The target was a bacterial DUF1761 domain-containing protein.

Target sequence: MTGINWVAWGAATLSCFVLGGIWYGPLFGRAWMALVGISEQAIQQANMAKIYGTTFVLQAAAAFMLAQAMGPDAHWLLGLHWGLMAGVWVAIAFGVGYLFEQRPFKLWAINAGYNLCSFAVMGTILGAW

Starting minibinder sequence: SPAAETMAKAVILITRLNELILALADHEENGDPSKEEVVKKAEDVLEGANDWMNALREFKKIASGDLKAISEQFIGVGGALHEHFTEVKEAVAN

Modelled complex:
Amino acid sequence: MTGINWVAWGAATLSCFVLGGIWYGPLFGRAWMALVGISEQAIQQANMAKIYGTTFVLQAAAAFMLAQAMGPDAHWLLGLHWGLMAGVWVAIAFGVGYLFEQRPFKLWAINAGYNLCSFAVMGTILGAW
Amino acid sequence: SPAAETMAKAVILITRLNELILALADHEENGDPSKEEVVKKAEDVLEGANDWMNALREFKKIASGDLKAISEQFIGVGGALHEHFTEVKEAVAN
């Protein structure tokens, strides 16, 4: 109805969850858990529906904003370009925040890497469709 | 497809960069993983950069205008990454 391909937008939004499962599961999940503290996982698991629901809304907004920046009829390579740019911006913003909060460098690397990949994937999907 | 291949190679490269960064931090902190293992992860990054650049080169063969220019810019970035992490690999090995 608008200039946005809603199927591509939905696919881009959902891709974040697939990537997140892989990234924070077999790839970096153990390192991530050690850095954020394992003892709180049982309590945090009680809030999983709220966490995933809120994450879905936020990632849907991110995918929408990325689609707007790319414009209609964007090419997948342009989408990858915009996605990588967005991911670098997020990595920089996290980096500044982590420095002032004295949070671990390794935790920053895991979260920044995820966002770089996530936005790259979203941008490519939005541009390929 | 060029989109899927280029995207997958980018994701793999970023994943390997993350693995190398964590391995370097751990090696400097406590010596585990070993120097040899860190060098292997650096070699994986170099392979990933080459794979990503090759996917971009294949797409560049059929691209025109702005898409060809973007392809060339990304190949340049890949080359810079490859050069930088060659130096990192050699520094760790020596």
């Amino acid at each position: 109805m608008t200039g946005i391909n809603w199927v591509a937008w939905g696919a881009a939004t959902l891709s974040c969850f697939v990537l997140g499962g892989i990234w924070y599961g077999p790839l970096f999940g153990r390192a991530w858990m050690a850095l954020v503290g394992i003892s709180e996982q049982a309590i945090q698991q009680a809030n999983m529906a709220k966490i995933y629901g809120t994450t879905f809304v936020l990632q849907a907004a991110a995918a929408f904003m990325l689609a707007q920046a790319m414009g209609p009829d964007a090419h997948w390579l342009l989408g990858l370009h915009w996605g990588l740019m967005a991911g670098v911006w997020v990595a920089i913003a996290f980096g500044v925040g982590y420095l002032f909060e004295q949070r671990p460098f390794k935790l920053w690397a895991i979260n920044a890497g995820y966002n770089l990949c996530s936005f790259a994937v979203m941008g490519t999907i939005l541009g390929a469709w | 497809s060029p989109a899927a291949e280029t995207m997958a190679k980018a994701v793999i490269l970023i994943t390997r960069l993350n693995e190398l960064i964590l391995a370097l931090a751990d090696h400097e902190e406590n010596g585990d993983p070993s120097k040899e293992e860190v060098v292997k992860k650096a070699e994986d990054v170099l392979e990933g950069a080459n794979d990503w650049m090759n996917a971009l080169r294949e797409f560049k063969k059929i691209a025109s205008g702005d898409l060809k220019a973007i392809s060339e810019q990304f190949i340049g970035v890949g080359g810079a990454l490859h050069e930088h992490f060659t130096e990192v690999k050699e520094a760790v090995a020596n």

All structures and effects on binding are a prediction model's estimates, presumably reasonable but not measured.

## Mutant 1: M7Y, E19I

In the binder's first helix, M7 lay against target V121 and T124, and E19 against target F28. Together, M7Y and E19I were predicted to impair binding severely, and no reliable pose emerged. A rigid tyrosine ring may not have fitted where flexible methionine had, although this mutant did not separate the two substitutions.

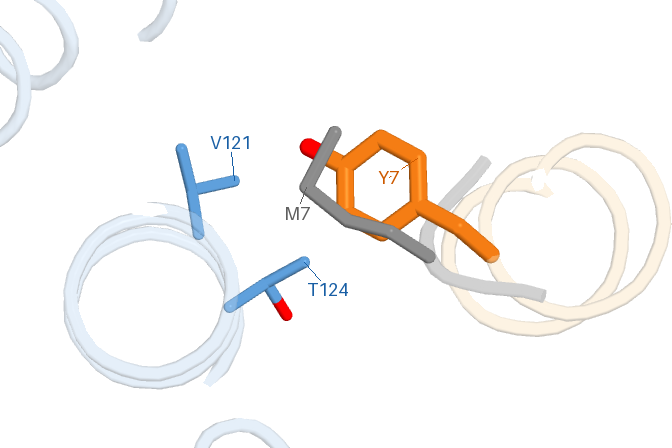
M7Y beside target V121 and T124, with the old side chain in gray, the new one in orange and target residues in blue. These views use one predicted model apiece and draw its polar contacts as dashes; the description keeps to bonds found in a majority of the models.

## Mutant 2: A3T, I14A, L22D

Along helix 1, A3 touched target W76, I14 covered target G113, L116 and C117, and L22 met target F28, K106 and I110. Combining A3T, I14A and L22D gave a large predicted loss, with the binder's placement uncertain. Shortening one hydrophobic side chain and charging another plausibly removed much of the helix's nonpolar contact.

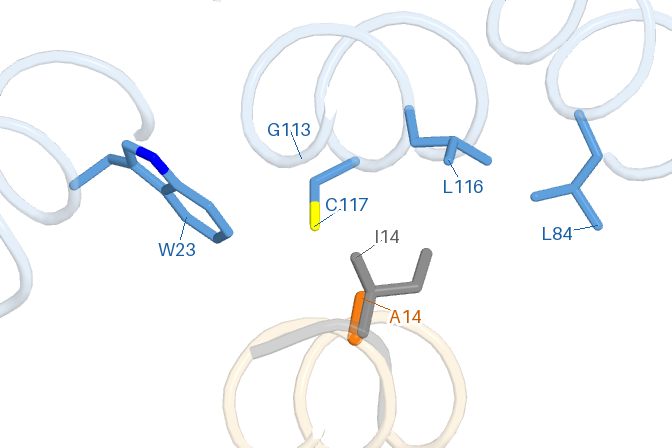
I14A, overlaid on the earlier pose, near target G113, L116 and C117.

## Mutant 3: I21M, D26Q

Late in helix 1, I21 rested on target F105 and D26 formed a salt bridge with target K106. I21M with D26Q was expected to reduce affinity sharply. The complex could not be modelled with confidence. Neutral glutamine cannot form a salt bridge, which offered one explanation, but the more flexible methionine may also have contributed.

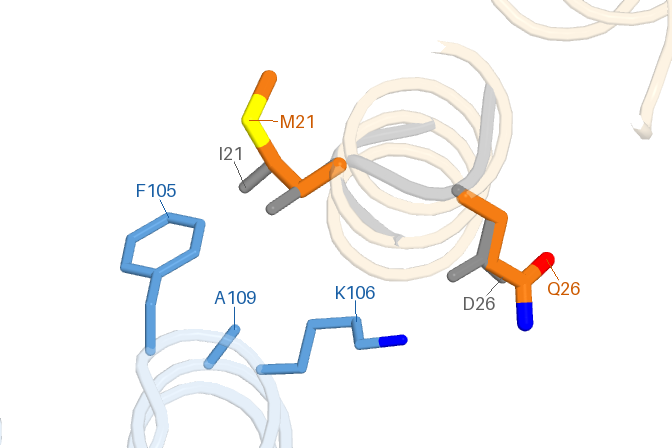
I21M and D26Q, overlaid on the earlier pose, near target F105, K106 and A109.

## Mutant 4: A3M, E19R, D26T

These substitutions replaced binder residues that contacted target W76, F28 and K106, respectively. The set was computed to be highly unfavorable and yielded no dependable structure. Removing two acids and adding an arginine may have made helix 1 less suited to the region around target K106, while methionine may have crowded target W76.

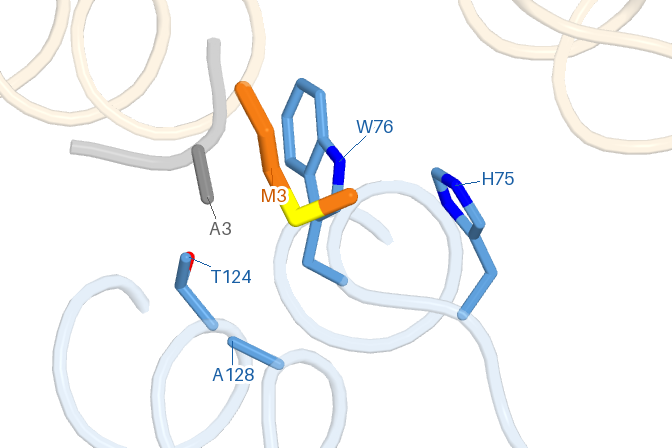
A3M, overlaid on the earlier pose, near target H75, W76 and T124.

## Mutant 5: D26W, F74N

D26W replaced the partner of target K106, and F74N replaced a helix 3 ring that sat among target L77, L80, H81 and L84. By the score, the mutant was far inferior, and its binding mode was unresolved. Losing the charge pair, putting a small polar amide on a mostly leucine surface, or both could have been responsible.

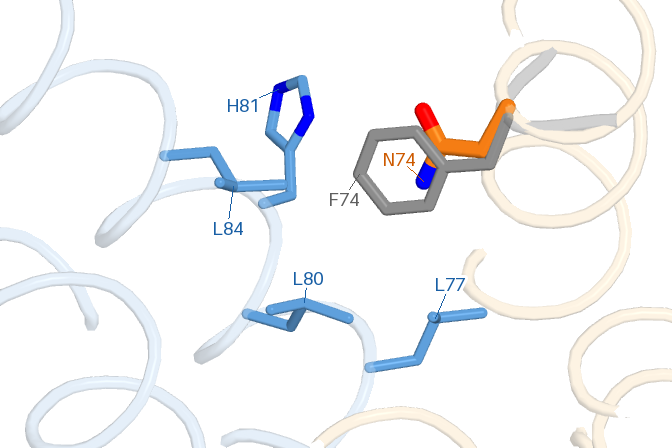
F74N, overlaid on the earlier pose, among target L77, L80, H81 and L84.

## Mutant 6: V11K, F59Y

Binder V11 touched target C117, while F59 in helix 2 met target H75, W76 and L77. A large loss was predicted for V11K with F59Y, and no trustworthy contacts could be assigned. Burying a lysine charge seemed more disruptive than adding a hydroxyl to a ring, but neither was tested alone.

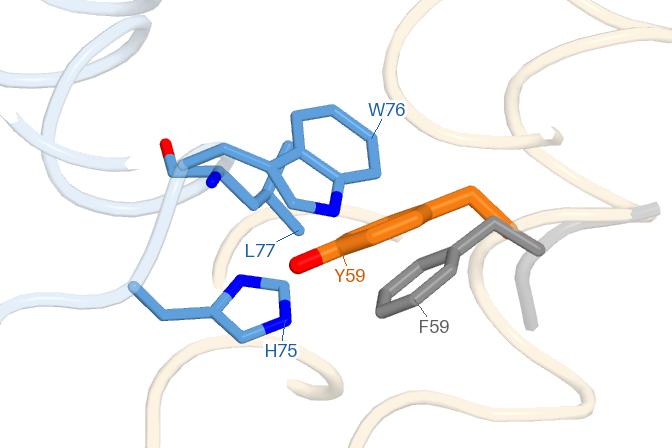
F59Y, overlaid on the earlier pose, beside target H75, W76 and L77.

## Mutant 7: I14Q, F59Y, L67R

Each binder helix took a substitution: I14 had faced target G113, L116 and C117, F59 target H75 to L77, and L67 target H75. The combination was predicted to impair binding greatly, leaving the starting design as the running best. No clear pose was found. Glutamine and arginine probably brought groups that prefer water into sites suited to hydrocarbon.

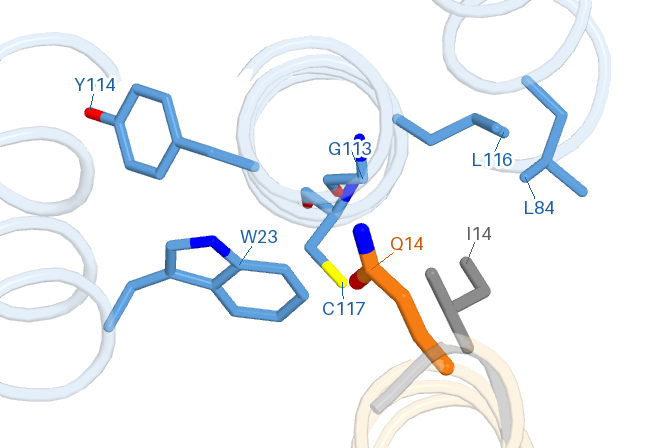
I14Q, overlaid on the earlier pose, near target G113, L116 and C117.

## Mutant 8: M7L

M7L alone replaced the methionine lying against target V121 and T124. It was expected to enhance affinity, and the mutant became the running best. Leucine kept both contacts and added target A120, while binder I70 gained contact with target H81. The compact, branched side chain likely fitted this patch of small residues more closely, with less flexibility to lose than methionine.

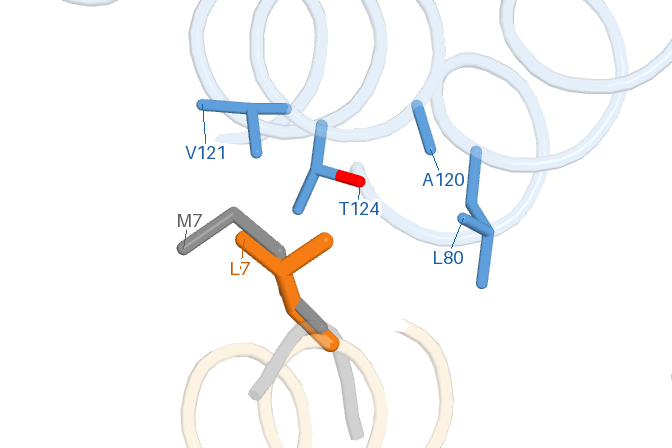
M7L with target L80, A120, V121 and T124.

## Mutant 9: N18D, E19I

Midway along helix 1, N18 touched target W23 and F28 and hydrogen-bonded to the backbone of target A109, while E19 leaned on target F28. N18D with E19I was computed to be favorable, and both were carried forward with M7L.

Both new residues contacted target F28, but D18 lost the hydrogen bond and the contact with target W23, so its contacts did not explain the gain. Isoleucine may have suited the aromatic ring better than glutamate. The result also pointed to M7Y as the likelier liability in mutant 1.

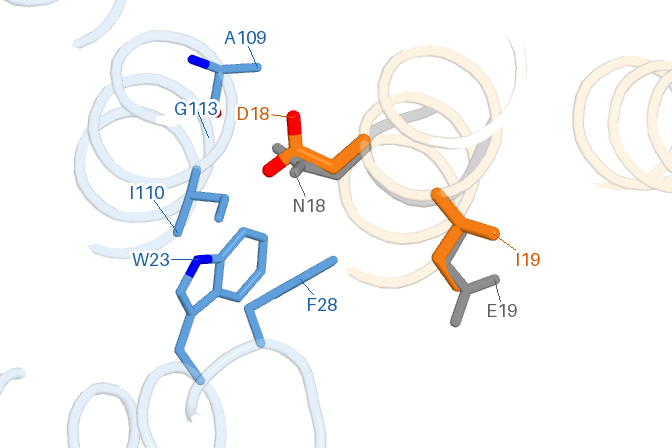
N18D and E19I with target W23, F28 and A109.

## Mutant 10: I21L

I21L moved the branch point of the binder side chain resting on target F105. Predicted binding was essentially unchanged, and the substitution was not adopted here. Leucine touched the same ring, suggesting that either isomer supplied enough nonpolar surface.

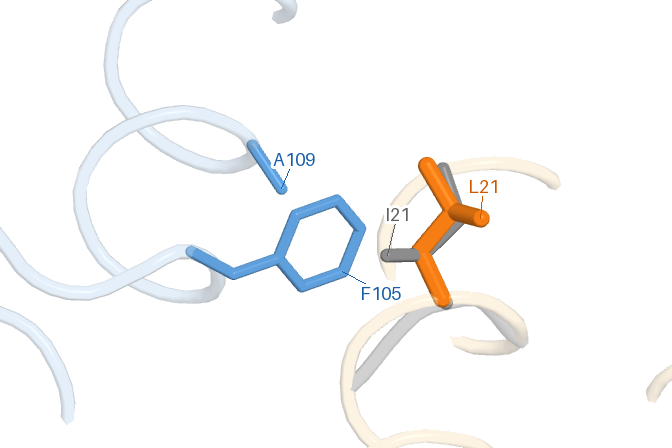
I21L beside target F105 and A109.

## Mutant 11: V11Y, D18H

In the running best, V11 contacted target C117 and D18 contacted target F28. Introducing V11Y and D18H was expected to reduce affinity greatly. The model gave no credible arrangement of the two chains. Both substitutions put rings in place of short side chains, which may have held helix 1 away from the target.

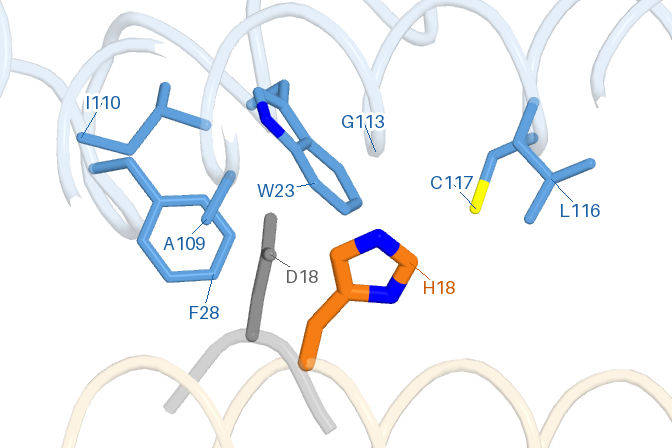
D18H with target W23, F28, A109 and I110.

## Mutant 12: A3S, D18L

A3S added a hydroxyl next to target W76, and D18L replaced the carboxylate next to target F28 with hydrocarbon. The outcome was a large predicted loss, without a reliable pose. Serine may have been a poorer partner for tryptophan, or binder position 18 may have needed a small polar group despite its aromatic neighbor.

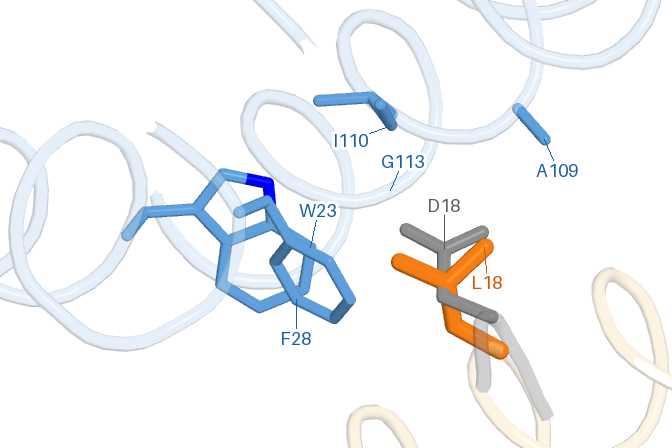
D18L with target W23, F28 and A109.

## Mutant 13: P2L, F59I

Binder P2 lay on target W76, and F59 spanned target H75, W76 and L77. With P2L and F59I, the design was inferior to the running best by the score. L2 only grazed target W76, and I59 kept that residue but lost target H75 and L77. Isoleucine apparently lacked the reach of phenylalanine, though reduced contact at either site could have mattered.

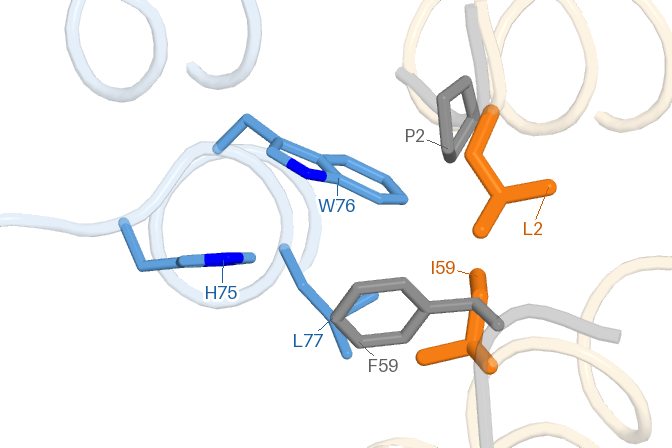
F59I and P2L around target H75, W76 and L77.

## Mutant 14: T6I, I21L, Q73E

Binder T6 touched target W76, I21 touched target F105, and Q73 in helix 3 only brushed target H81. T6I, I21L and Q73E together were predicted to improve binding, and all three entered the running best.

I6 and L21 kept the same partners, while E73 formed a hydrogen bond to target H81. Elsewhere, binder D18 gained contact with target A109, and binder F59 lost target H75. Since I21L alone had been neutral, the gain more likely came from the new hydrogen bond, a more hydrophobic surface against target W76, or both.

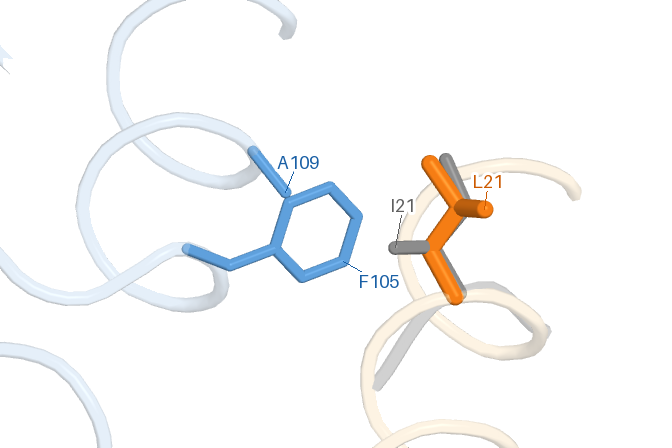
I21L with target F105 and A109.

## Mutant 15: L22E, L67N, F74N

Binder L22 had contacted target F28, K106 and I110, L67 target H75, and F74 the leucines around target H81. Making all three polar was computed to be strongly unfavorable, and the binder had no well-defined position. Hydrophobic contact was probably lost from helices 1 and 3 at once, outweighing any attraction between the new glutamate and target K106.

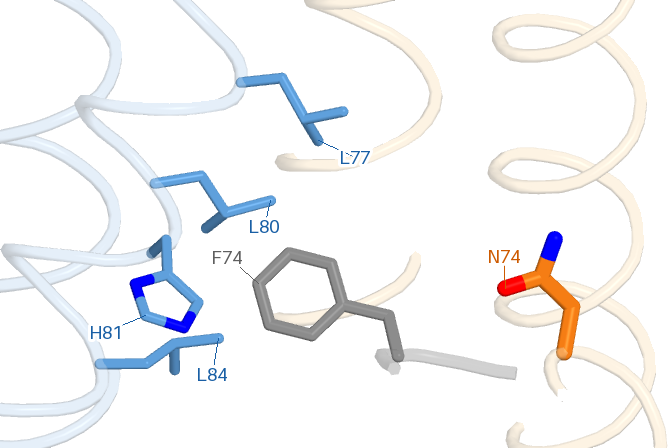
F74N, overlaid on the earlier pose, with target L77, L80, H81 and L84.

## Mutant 16: L7Y

L7Y alone replaced the leucine seated on target A120, V121 and T124. A steep drop in affinity was predicted. Tyrosine retained contact only with target T124, suggesting that its long, polar-tipped ring could not settle where leucine and methionine had. This supported the suspicion that tyrosine had harmed mutant 1.

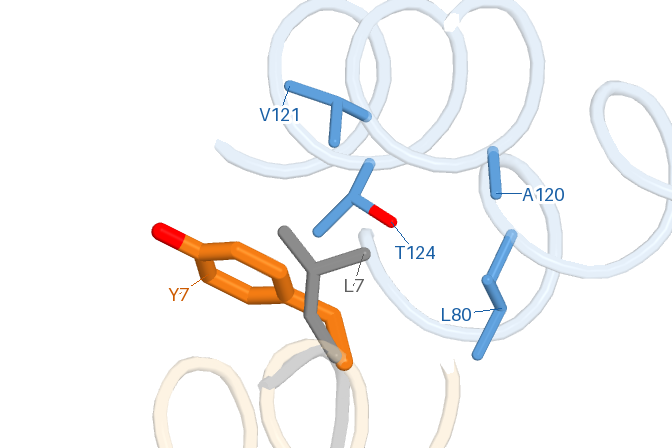
L7Y with target L80, A120, V121 and T124.

## Mutant 17: L7Y, I14R, L22D

L7Y, at the site facing target A120, V121 and T124, was combined with I14R and L22D, whose original residues covered the patches around target G113 and I110. This mutant was far inferior by the score, and its contacts could not be determined. L7Y alone had sufficed for a large predicted loss, so any added cost of burying two charges remained an inference.

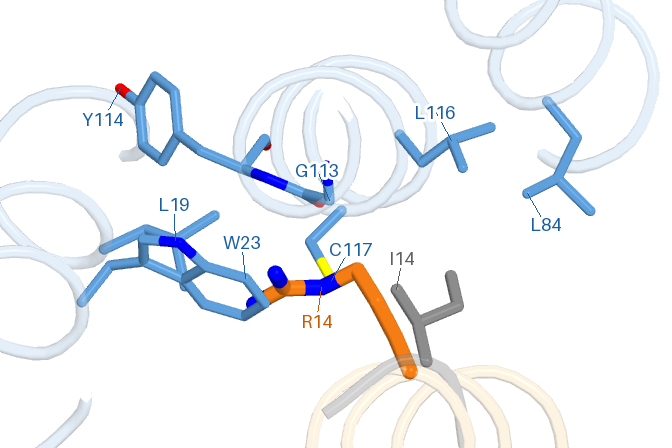
I14R, overlaid on the earlier pose, near target G113, L116 and C117.

## Mutant 18: D18K, E73D

Binder D18 sat against target F28 and A109, and E73 hydrogen-bonded to target H81. D18K with E73D was expected to impair binding severely, and no convincing complex resulted. Lysine added length and reversed the charge in what may be a tight site, while aspartate may have been too short to reach the histidine.

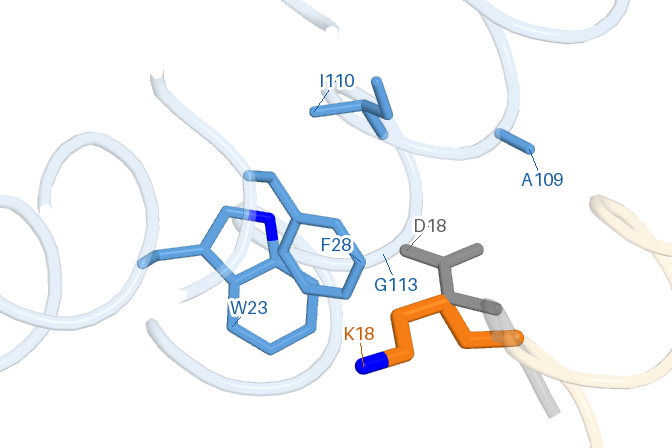
D18K with target W23, F28 and A109.

## Mutant 19: D18N, D26A, E73Q

D18N and E73Q restored the starting amides at sites touching target F28 and A109 and target H81, respectively, while D26A removed the salt-bridge partner of target K106. The predicted loss was large and the pose uncertain. Every mutant lacking D26 had fared badly, consistent with a role for the salt bridge, but each had carried other substitutions too.

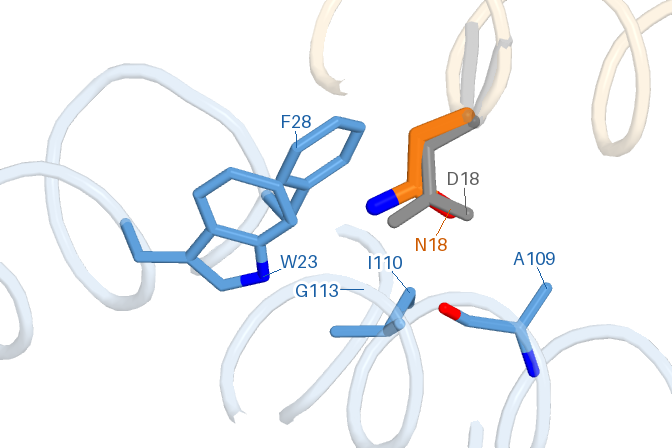
D18N, overlaid on the earlier pose, near target W23, F28 and A109.

## The resulting design and the target's preferences

The best design overall was mutant 14, carrying T6I, M7L, N18D, E19I, I21L and Q73E. It was far superior to the start by the score, and its interface was predicted with confidence.

Final sequence: SPAAEILAKAVILITRLDILLLALADHEENGDPSKEEVVKKAEDVLEGANDWMNALREFKKIASGDLKAISEEFIGVGGALHEHFTEVKEAVAN

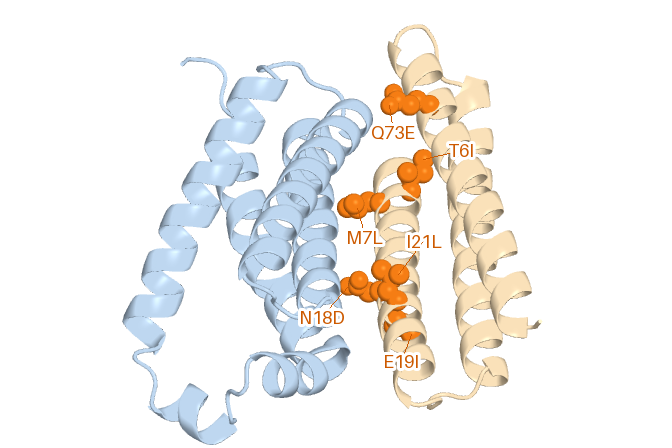
The final complex, with the target in pale blue, the binder in pale orange and side chains that differ from the start as orange spheres.

The predictions favored a mostly hydrophobic face along binder helix 1. The clearest preference was at position 7, where leucine surpassed methionine against target A120, V121 and T124. Aliphatic residues continued the face, with V11 and I14 near target C117, I19 and L22 on target F28, and either leucine or isoleucine at position 21 on target F105. Binder P2, A3, I6 and aromatic F59 gathered around target W76, while I70 and aromatic F74 covered the leucine-rich surface around target L77.

The favored design also placed acids at three sites: D26 paired with target K106, E73 hydrogen-bonded to target H81, and the short D18 lay beside target F28 and A109. These preferences, like most outside positions 7 and 21, rested on combined substitutions. The predictions argued against tyrosine at position 7 and, less directly, against larger residues at 11 and 18, polar or charged residues at 11, 14, 22, 67 and 74, and loss of the ring at 59 or the acid at 26.